# Shaping a minibinder for a Virgibacillus cytosolic protein

A phenylalanine in a loop is the landmark of this site, which it shares with a tyrosine, leucines and glutamates on nearby helices. The target is a cytosolic protein from Virgibacillus, possibly just one domain of it, and the binder has 86 residues.

Target sequence: MKTMYDIQQFLRKYGTFIYTGNRLGDLQMMELEINELYELGFIENKTYMEAKMILKKEITSTLKQKKGSH

Starting binder: SLLPIIMIYFLSGGLTERELKFFIRQLRPQLEDDDKAALFRLYIAVKRFLRAGDDPRRRAYYARLVFRLARRVSRALERARRRRRQ

Backbone model:
């Protein structure tokens, strides 16, 4: 699991992919879904850590874009 | 199978979310990899039902989804048990 696309395809497989129309909200919901998948044992620790790192970077980037608008 | 009956207990509020998570964890390793997504979908559908509050349309929708998924997971469990015996 190396990209946001990989995370989206994985979550699509589980039929729980969430669209809210808000990028930050969608990313945060994706992170919550990944956390639950790990907690329940559907994904192993390595995959979980890779997904969490990608999602945290994307959330941070999205927040910078919102705050950096002049 | 007992899975639809167990879902009645969860939907009636007779069991906690912690108990639901434990139940899902016990079932997950009994399923083949291709069927595990249905189990996670079942878990989410139960949570969405419980979070629907007093909205009767959302409650009815998620109740139907829970029982459809419970039947699907029940069949997947039976298939996995048969294959382990062969």
């Amino acid at each position: 699991m190396k990209t946001m696309y990989d995370i989206q395809q994985f979550l699509r497989k589980y039929g729980t992919f969430i669209y809210t129309g808000n990028r930050l909200g969608d990313l945060q919901m994706m992170e919550l879904e990944i956390n639950e998948l790990y907690e329940l044992g559907f994904i192993e620790n390595k995959t979980y850590m890779e997904a969490k790192m990608i999602l945290k970077k994307e959330i941070t980037s999205t927040l910078k874009q919102k705050k950096g608008s002049h | 199978s007992l899975l639809p009956i167990i879902m009645i207990y969860f939907l009636s509020g007779g069991l906690t979310e912690r108990e639901l998570k434990f139940f899902i964890r016990q079932l997950r390793p009994q399923l083949e990899d291709d069927d595990k997504a249905a189990l996670f979908r079942l878990y989410i559908a139960v949570k969405r039902f419980l979070r629907a509050g007093d909205d009767p349309r959302r409650r009815a929708y998620y109740a139907r989804l829970v029982f459809r998924l419970a039947r699907r997971v029940s069949r997947a469990l039976e298939r996995a048990r048969r294959r382990r015996r062969q």

All structures and binding effects here are inferred by computation, not observed.

At the start, the binder's second helix lies against target Glu39, Leu40 and the loop carrying Phe42. Its third helix reaches from target Phe42 across Glu36 and Leu37 to Tyr14 and Thr16. Each candidate is made from the best design so far and compared with it.

## Arg48 to Ile

Consider binder Arg48 to Ile, in the third helix, which is predicted to worsen binding. The arginine only grazes target Thr16 and Ile18, and isoleucine makes no lasting contact. Losing reach or positive charge may matter, though such faint contacts explain little. Arg48 stays.

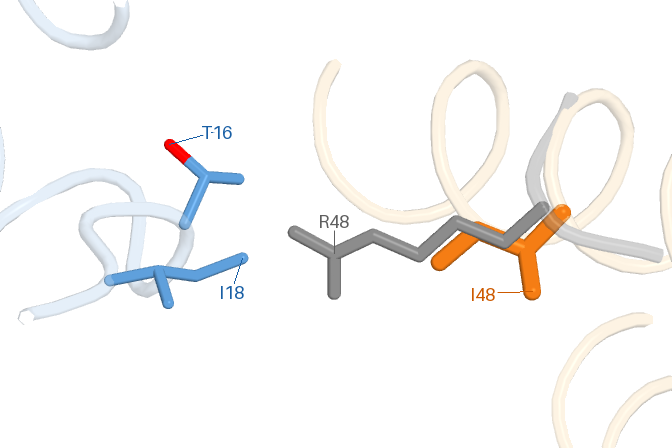
Binder Arg48 to Ile near target Thr16 and Ile18, with the old side chain in gray, the new one in orange and target residues in blue. These views use one predicted model apiece and draw its polar contacts as dashes; the discussion ignores those that don't recur across predictions.

## Ala37 to Pro

Judged against the best design so far, binder Ala37 to Pro, early in the third helix, improves predicted binding. Alanine rests against target Tyr14, while proline reaches Lys13 as well. Its ring plausibly adds nonpolar contact, and proline is often tolerated near the start of a helix. Pro37 is carried forward.

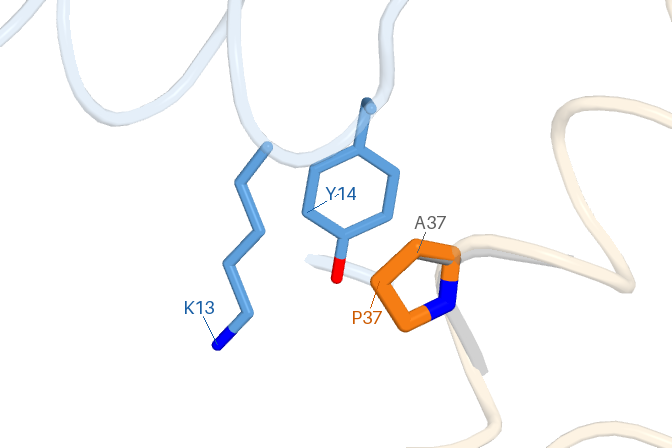
Binder Ala37 to Pro beside target Lys13 and Tyr14.

## Lys36 to Val, Phe40 to Ile, Arg48 to Val

This candidate changes binder Lys36 to Val, Phe40 to Ile and Arg48 to Val, and likely binds far more loosely, according to the prediction. No reliable bound arrangement emerges. Beforehand, Lys36 touches target Phe42, Arg48 now hydrogen-bonds to the target Thr16 backbone, and Phe40 spans target Tyr14, Thr16, Glu33, Glu36, Leu37, Leu40 and Phe42. Shorter, branched side chains may fall short of these partners, but no single change can be blamed.

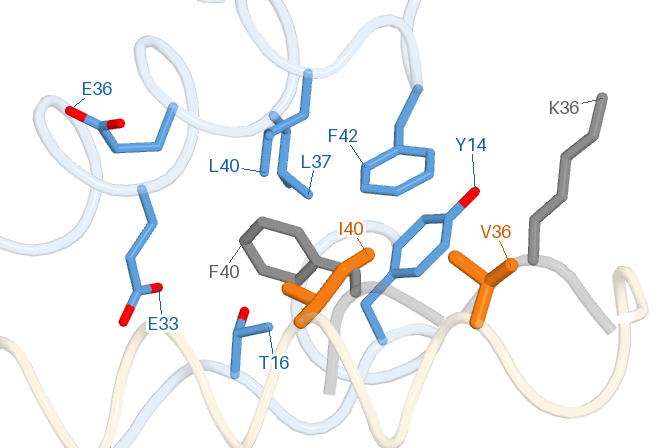
Binder Phe40 to Ile and Lys36 to Val, with target residues including Tyr14, Leu37 and Phe42.

## Arg28 to Leu, Pro37 to Ser, Ile44 to His

It seems that binder Arg28 to Leu, Pro37 to Ser and Ile44 to His are together unfavorable to modelled binding. Leu28, in the second helix, still meets target Gly41 and Phe42 but cannot make arginine's hydrogen bonds to the backbone of target Leu40 and Gly41. Ser37 keeps proline's partners, and His44 trades packing on target Thr16 for a hydrogen bond to Glu33. Binder Glu17 also leaves the like-charged target Glu36, yet these apparent gains do not rescue the combination.

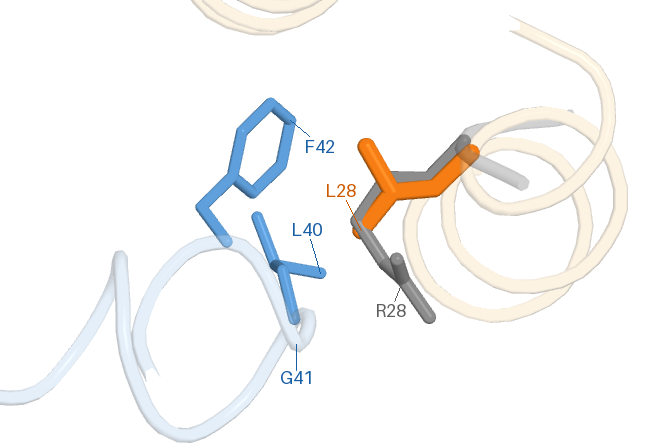
Binder Arg28 to Leu beside target Leu40, Gly41 and Phe42.

## Phe40 to Leu

Given binder Phe40 to Leu, the model expects greatly diminished binding. Leucine retains only target Tyr14 and Phe42 from the ring's broad footprint, and the binder shifts. Binder Lys21 switches its salt bridge from target Glu39 to Glu36, binder Ile24 loses target Leu40, and binder Ile44 picks up target Tyr14. Being hydrophobic is apparently not enough at this position.

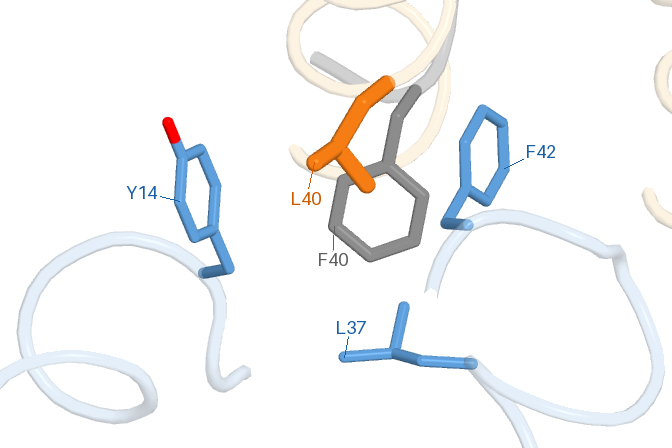
Binder Phe40 to Leu with target Tyr14, Leu37 and Phe42, the old binder laid onto the new pose.

## Phe40 to Arg

Consider binder Phe40 to Arg, which is predicted to weaken binding sharply. The phenylalanine's contacts give way to a complex that cannot be modelled with confidence. Target Glu33 and Glu36 might look inviting for a positive charge, but a flexible, charged side chain probably fits poorly among the neighboring rings and leucines.

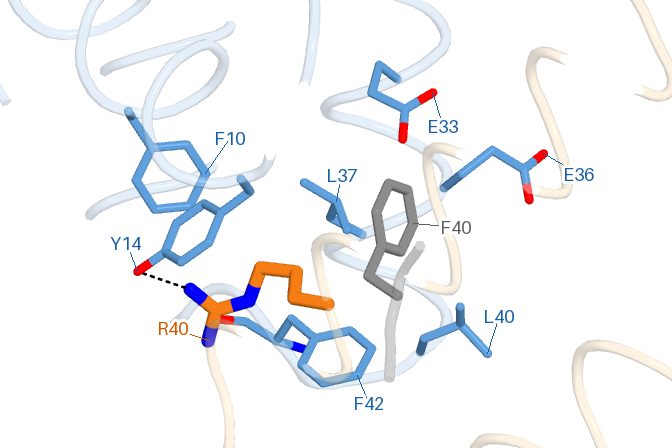
Binder Phe40 to Arg, with target residues including Tyr14, Glu33, Glu36 and Phe42.

## Leu39 to Phe

Against the best design so far, binder Leu39 to Phe, in the third helix, gives much poorer computed binding. Both side chains touch target Phe42, but binder Arg41 loses its packing against target Tyr14. The bigger ring may disturb how the helix sits, although the contacts hardly account for so large a drop.

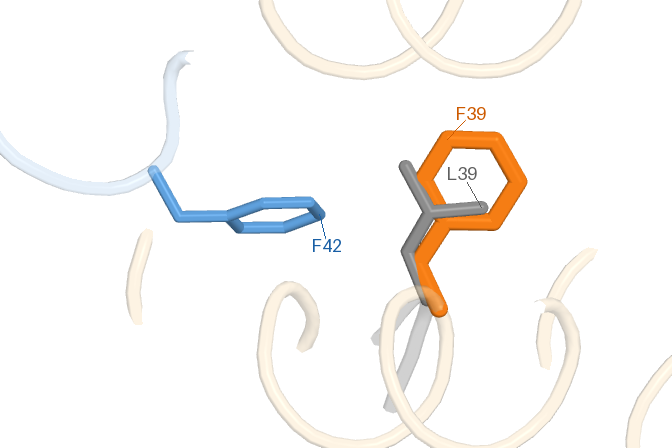
Binder Leu39 to Phe beside target Phe42.

## Ile24 to Phe, Lys36 to Leu, Pro37 to Thr

With binder Ile24 to Phe, Lys36 to Leu and Pro37 to Thr, the prediction is a far looser binder. Originally, Ile24 meets target Leu40 and Phe42, Lys36 meets Phe42, and Pro37 meets Lys13 and Tyr14. Afterward there is no dependable placement. Crowding around target Phe42 is one possibility, but the changes cannot be separated.

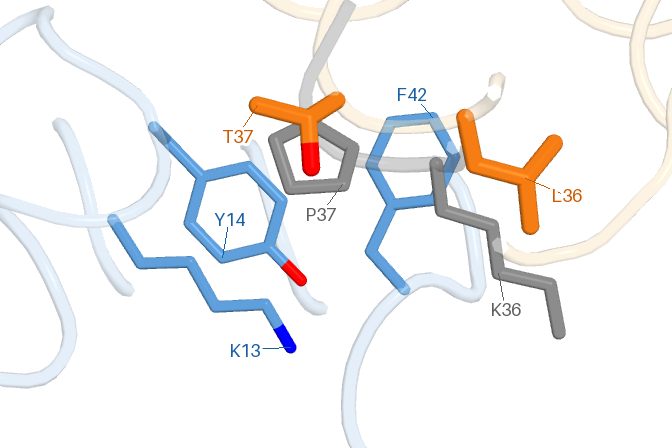
Binder Pro37 to Thr and Lys36 to Leu, with target Lys13, Tyr14 and Phe42.

## Phe23 to Tyr, Arg28 to Val, Phe40 to Trp

Binder Phe23 to Tyr, Arg28 to Val and Phe40 to Trp seem, as a set, favorable to predicted binding. Position 23 makes no steady target contact either way. Val28 keeps target Phe42 but gives up Gly41 and the backbone hydrogen bonds. Trp40 covers target Tyr14, Glu33, Glu36, Leu37 and Phe42, without phenylalanine's contacts to Thr16 and Leu40.

Elsewhere, binder Glu17 moves away from target Glu36, while binder Lys21 and Ile24 stop packing on target Glu39 and Leu40, respectively. The larger indole ring may fill the site better, but the credit belongs to the set. All three changes are carried forward.

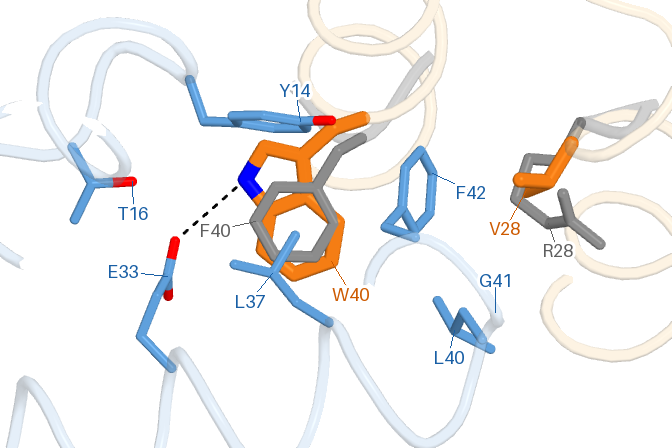
Binder Phe40 to Trp and Arg28 to Val, with target residues including Tyr14, Leu37 and Phe42.

## Phe49 to His

Given binder Phe49 to His, the model expects essentially unaltered binding. Neither ring at this third-helix position keeps in contact with the target, which fits the result. Phe49 stays.

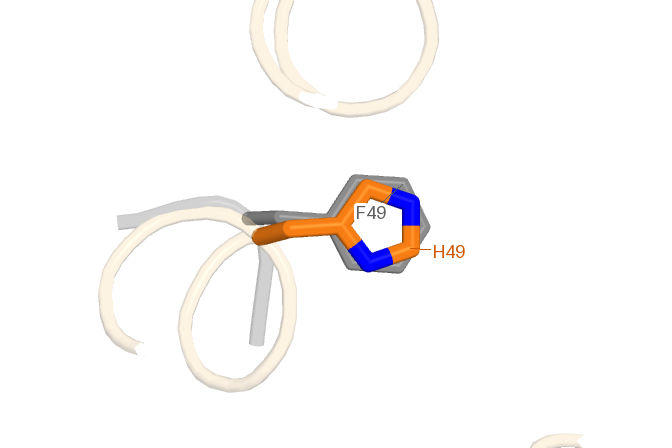
Binder Phe49 to His, with no target residue close enough to draw.

## Trp40 to Ile

Consider binder Trp40 to Ile, which is expected to worsen binding greatly. Tryptophan bridges target Tyr14, Leu37 and Phe42, whereas isoleucine yields no trustworthy complex. Like leucine, it probably lacks the broad, flat surface this spot favors.

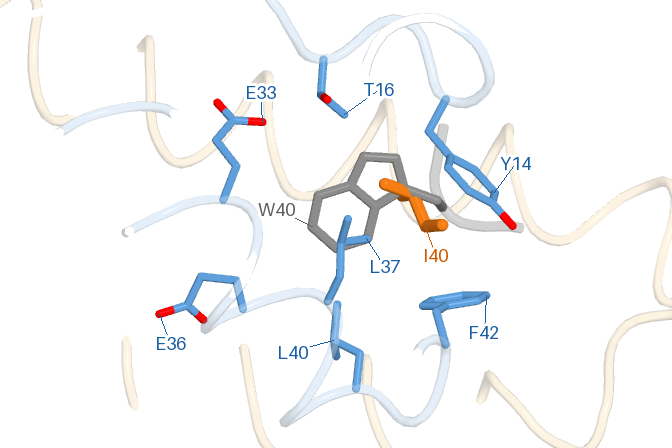
Binder Trp40 to Ile, with target residues including Tyr14, Leu37 and Phe42.

## Lys36 to Val, Pro37 to Glu, Trp40 to Ile

Compared with the best design so far, binder Lys36 to Val, Pro37 to Glu and Trp40 to Ile greatly diminish modelled binding. Lys36 had target Phe42 as its partner and Pro37 had Lys13 and Tyr14, but the new contacts cannot be assigned reliably. Ile40 alone has the same effect, so this says little about the other two changes.

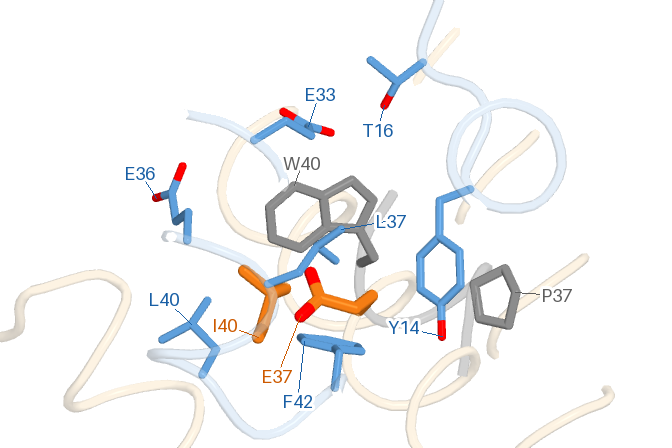
Binder Trp40 to Ile and Pro37 to Glu, laid onto the earlier design's pose, with target residues including Tyr14, Leu37 and Phe42.

## Arg58 to Ala

For binder Arg58 to Ala, predicted binding is about on par with the best design so far. This fourth-helix position has no persistent target contact before or after, so trimming it plausibly costs the interface nothing. Arg58 is kept.

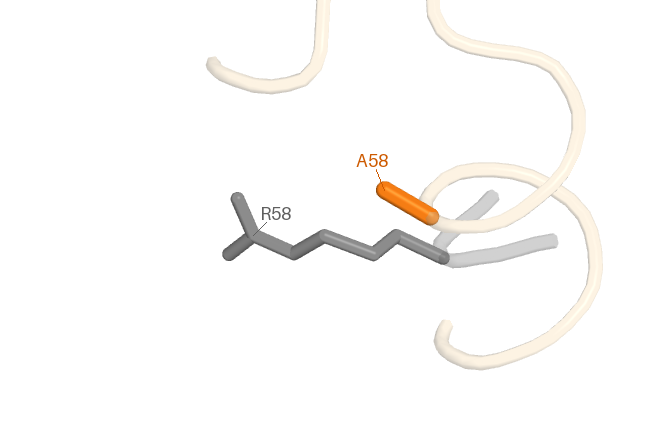
Binder Arg58 to Ala, with no target residue near enough to show.

## Lys21 to Asn

It seems that binder Lys21 to Asn, in the second helix, is unfavorable to computed binding. Asparagine still touches target Leu40 but is too short and neutral to replace the salt bridge with target Glu39. That loss likely outweighs a new contact between binder Trp40 and target Leu40.

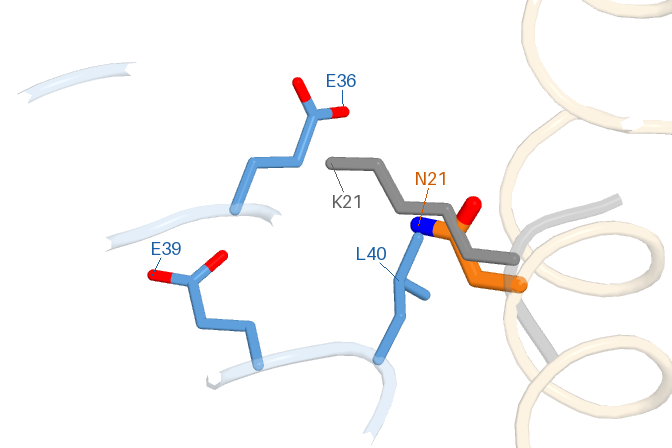
Binder Lys21 to Asn with target Glu36, Glu39 and Leu40.

## Arg25 to Met, Pro37 to Glu, Arg41 to Phe

Given binder Arg25 to Met, Pro37 to Glu and Arg41 to Phe, the model expects much weaker binding. Met25 preserves contact with target Leu40, but Glu37 only brushes target Lys13 and Tyr14. Phe41 lies against target Tyr14 and Gly15 in place of arginine's hydrogen bond to the Lys13 backbone. Binder Trp40 gains a hydrogen bond to the target Tyr14 backbone, apparently too little to compensate. Removing positive charges and adding a negative one may also hurt beside this glutamate-rich site.

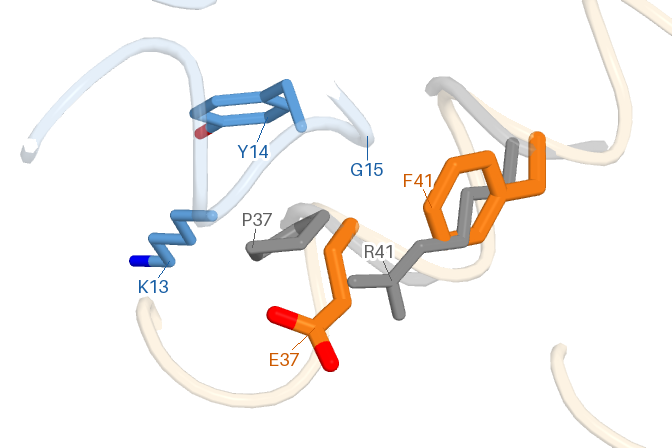
Binder Arg41 to Phe and Pro37 to Glu, with target Lys13, Tyr14 and Gly15.

## Val28 to Ala, Lys36 to Glu, Arg41 to Ile

Consider binder Val28 to Ala, Lys36 to Glu and Arg41 to Ile, which together are predicted to worsen binding severely. No convincing complex forms in the model. The changes alter side chains that touch target Phe42, remove the arginine that bonds to the target Lys13 backbone, and make the binder less positive. Any of these could contribute.

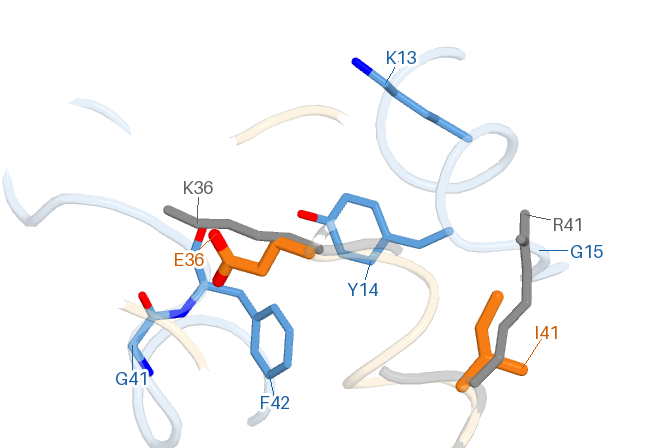
Binder Arg41 to Ile and Lys36 to Glu, laid onto the earlier design's pose, with target residues including Lys13, Tyr14 and Phe42.

## Leu39 to Tyr

Judged against the best design so far, binder Leu39 to Tyr gives far weaker predicted binding. Leucine sits against target Phe42, while tyrosine leaves the binder's placement uncertain. Together with the phenylalanine result, this suggests that an aromatic ring fits poorly here.

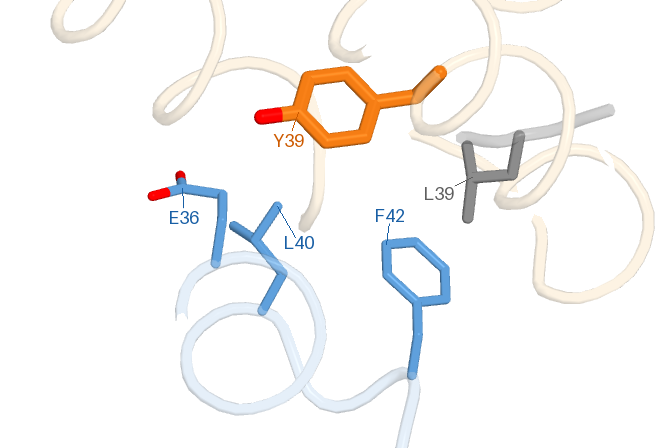
Binder Leu39 to Tyr with target Glu36, Leu40 and Phe42.

## The resulting design

The best design overall carries Phe23 to Tyr, Arg28 to Val, Ala37 to Pro and Phe40 to Trp. It is predicted to bind better than the start, with a confidently modelled interface.

Final binder: SLLPIIMIYFLSGGLTERELKFYIRQLVPQLEDDDKPALWRLYIAVKRFLRAGDDPRRRAYYARLVFRLARRVSRALERARRRRRQ

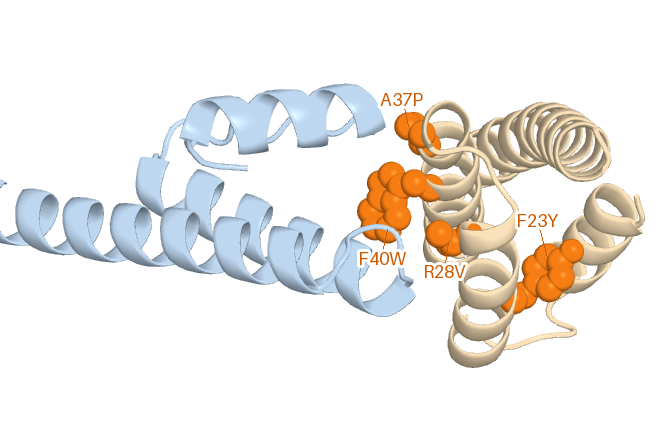
The whole final complex, with the target in pale blue, the binder in pale orange and side chains that differ from the start as orange spheres.

## What this target wants

The predictions favor a large aromatic at binder position 40, spanning target Tyr14, Leu37 and Phe42, and proline at 37 against target Lys13 and Tyr14. Around target Phe42 they favor leucine at binder 39. Binder Ile24, Val28 and Lys36 complete that packing, and Arg25 touches target Leu40, though none of these is tested alone.

Among polar contacts, the predictions favor a long, positive side chain at binder 21 for target Glu39. The best design also uses binder Tyr43 and Lys47 to engage target Glu36, both untested, and binder Arg41 for the target Lys13 backbone, changed only in combinations.

On the binder, the predictions argue against leucine, isoleucine or arginine at 40, phenylalanine or tyrosine at 39, asparagine at 21 and isoleucine at 48. The changes tried at 49 and 58, away from the target, make little predicted difference.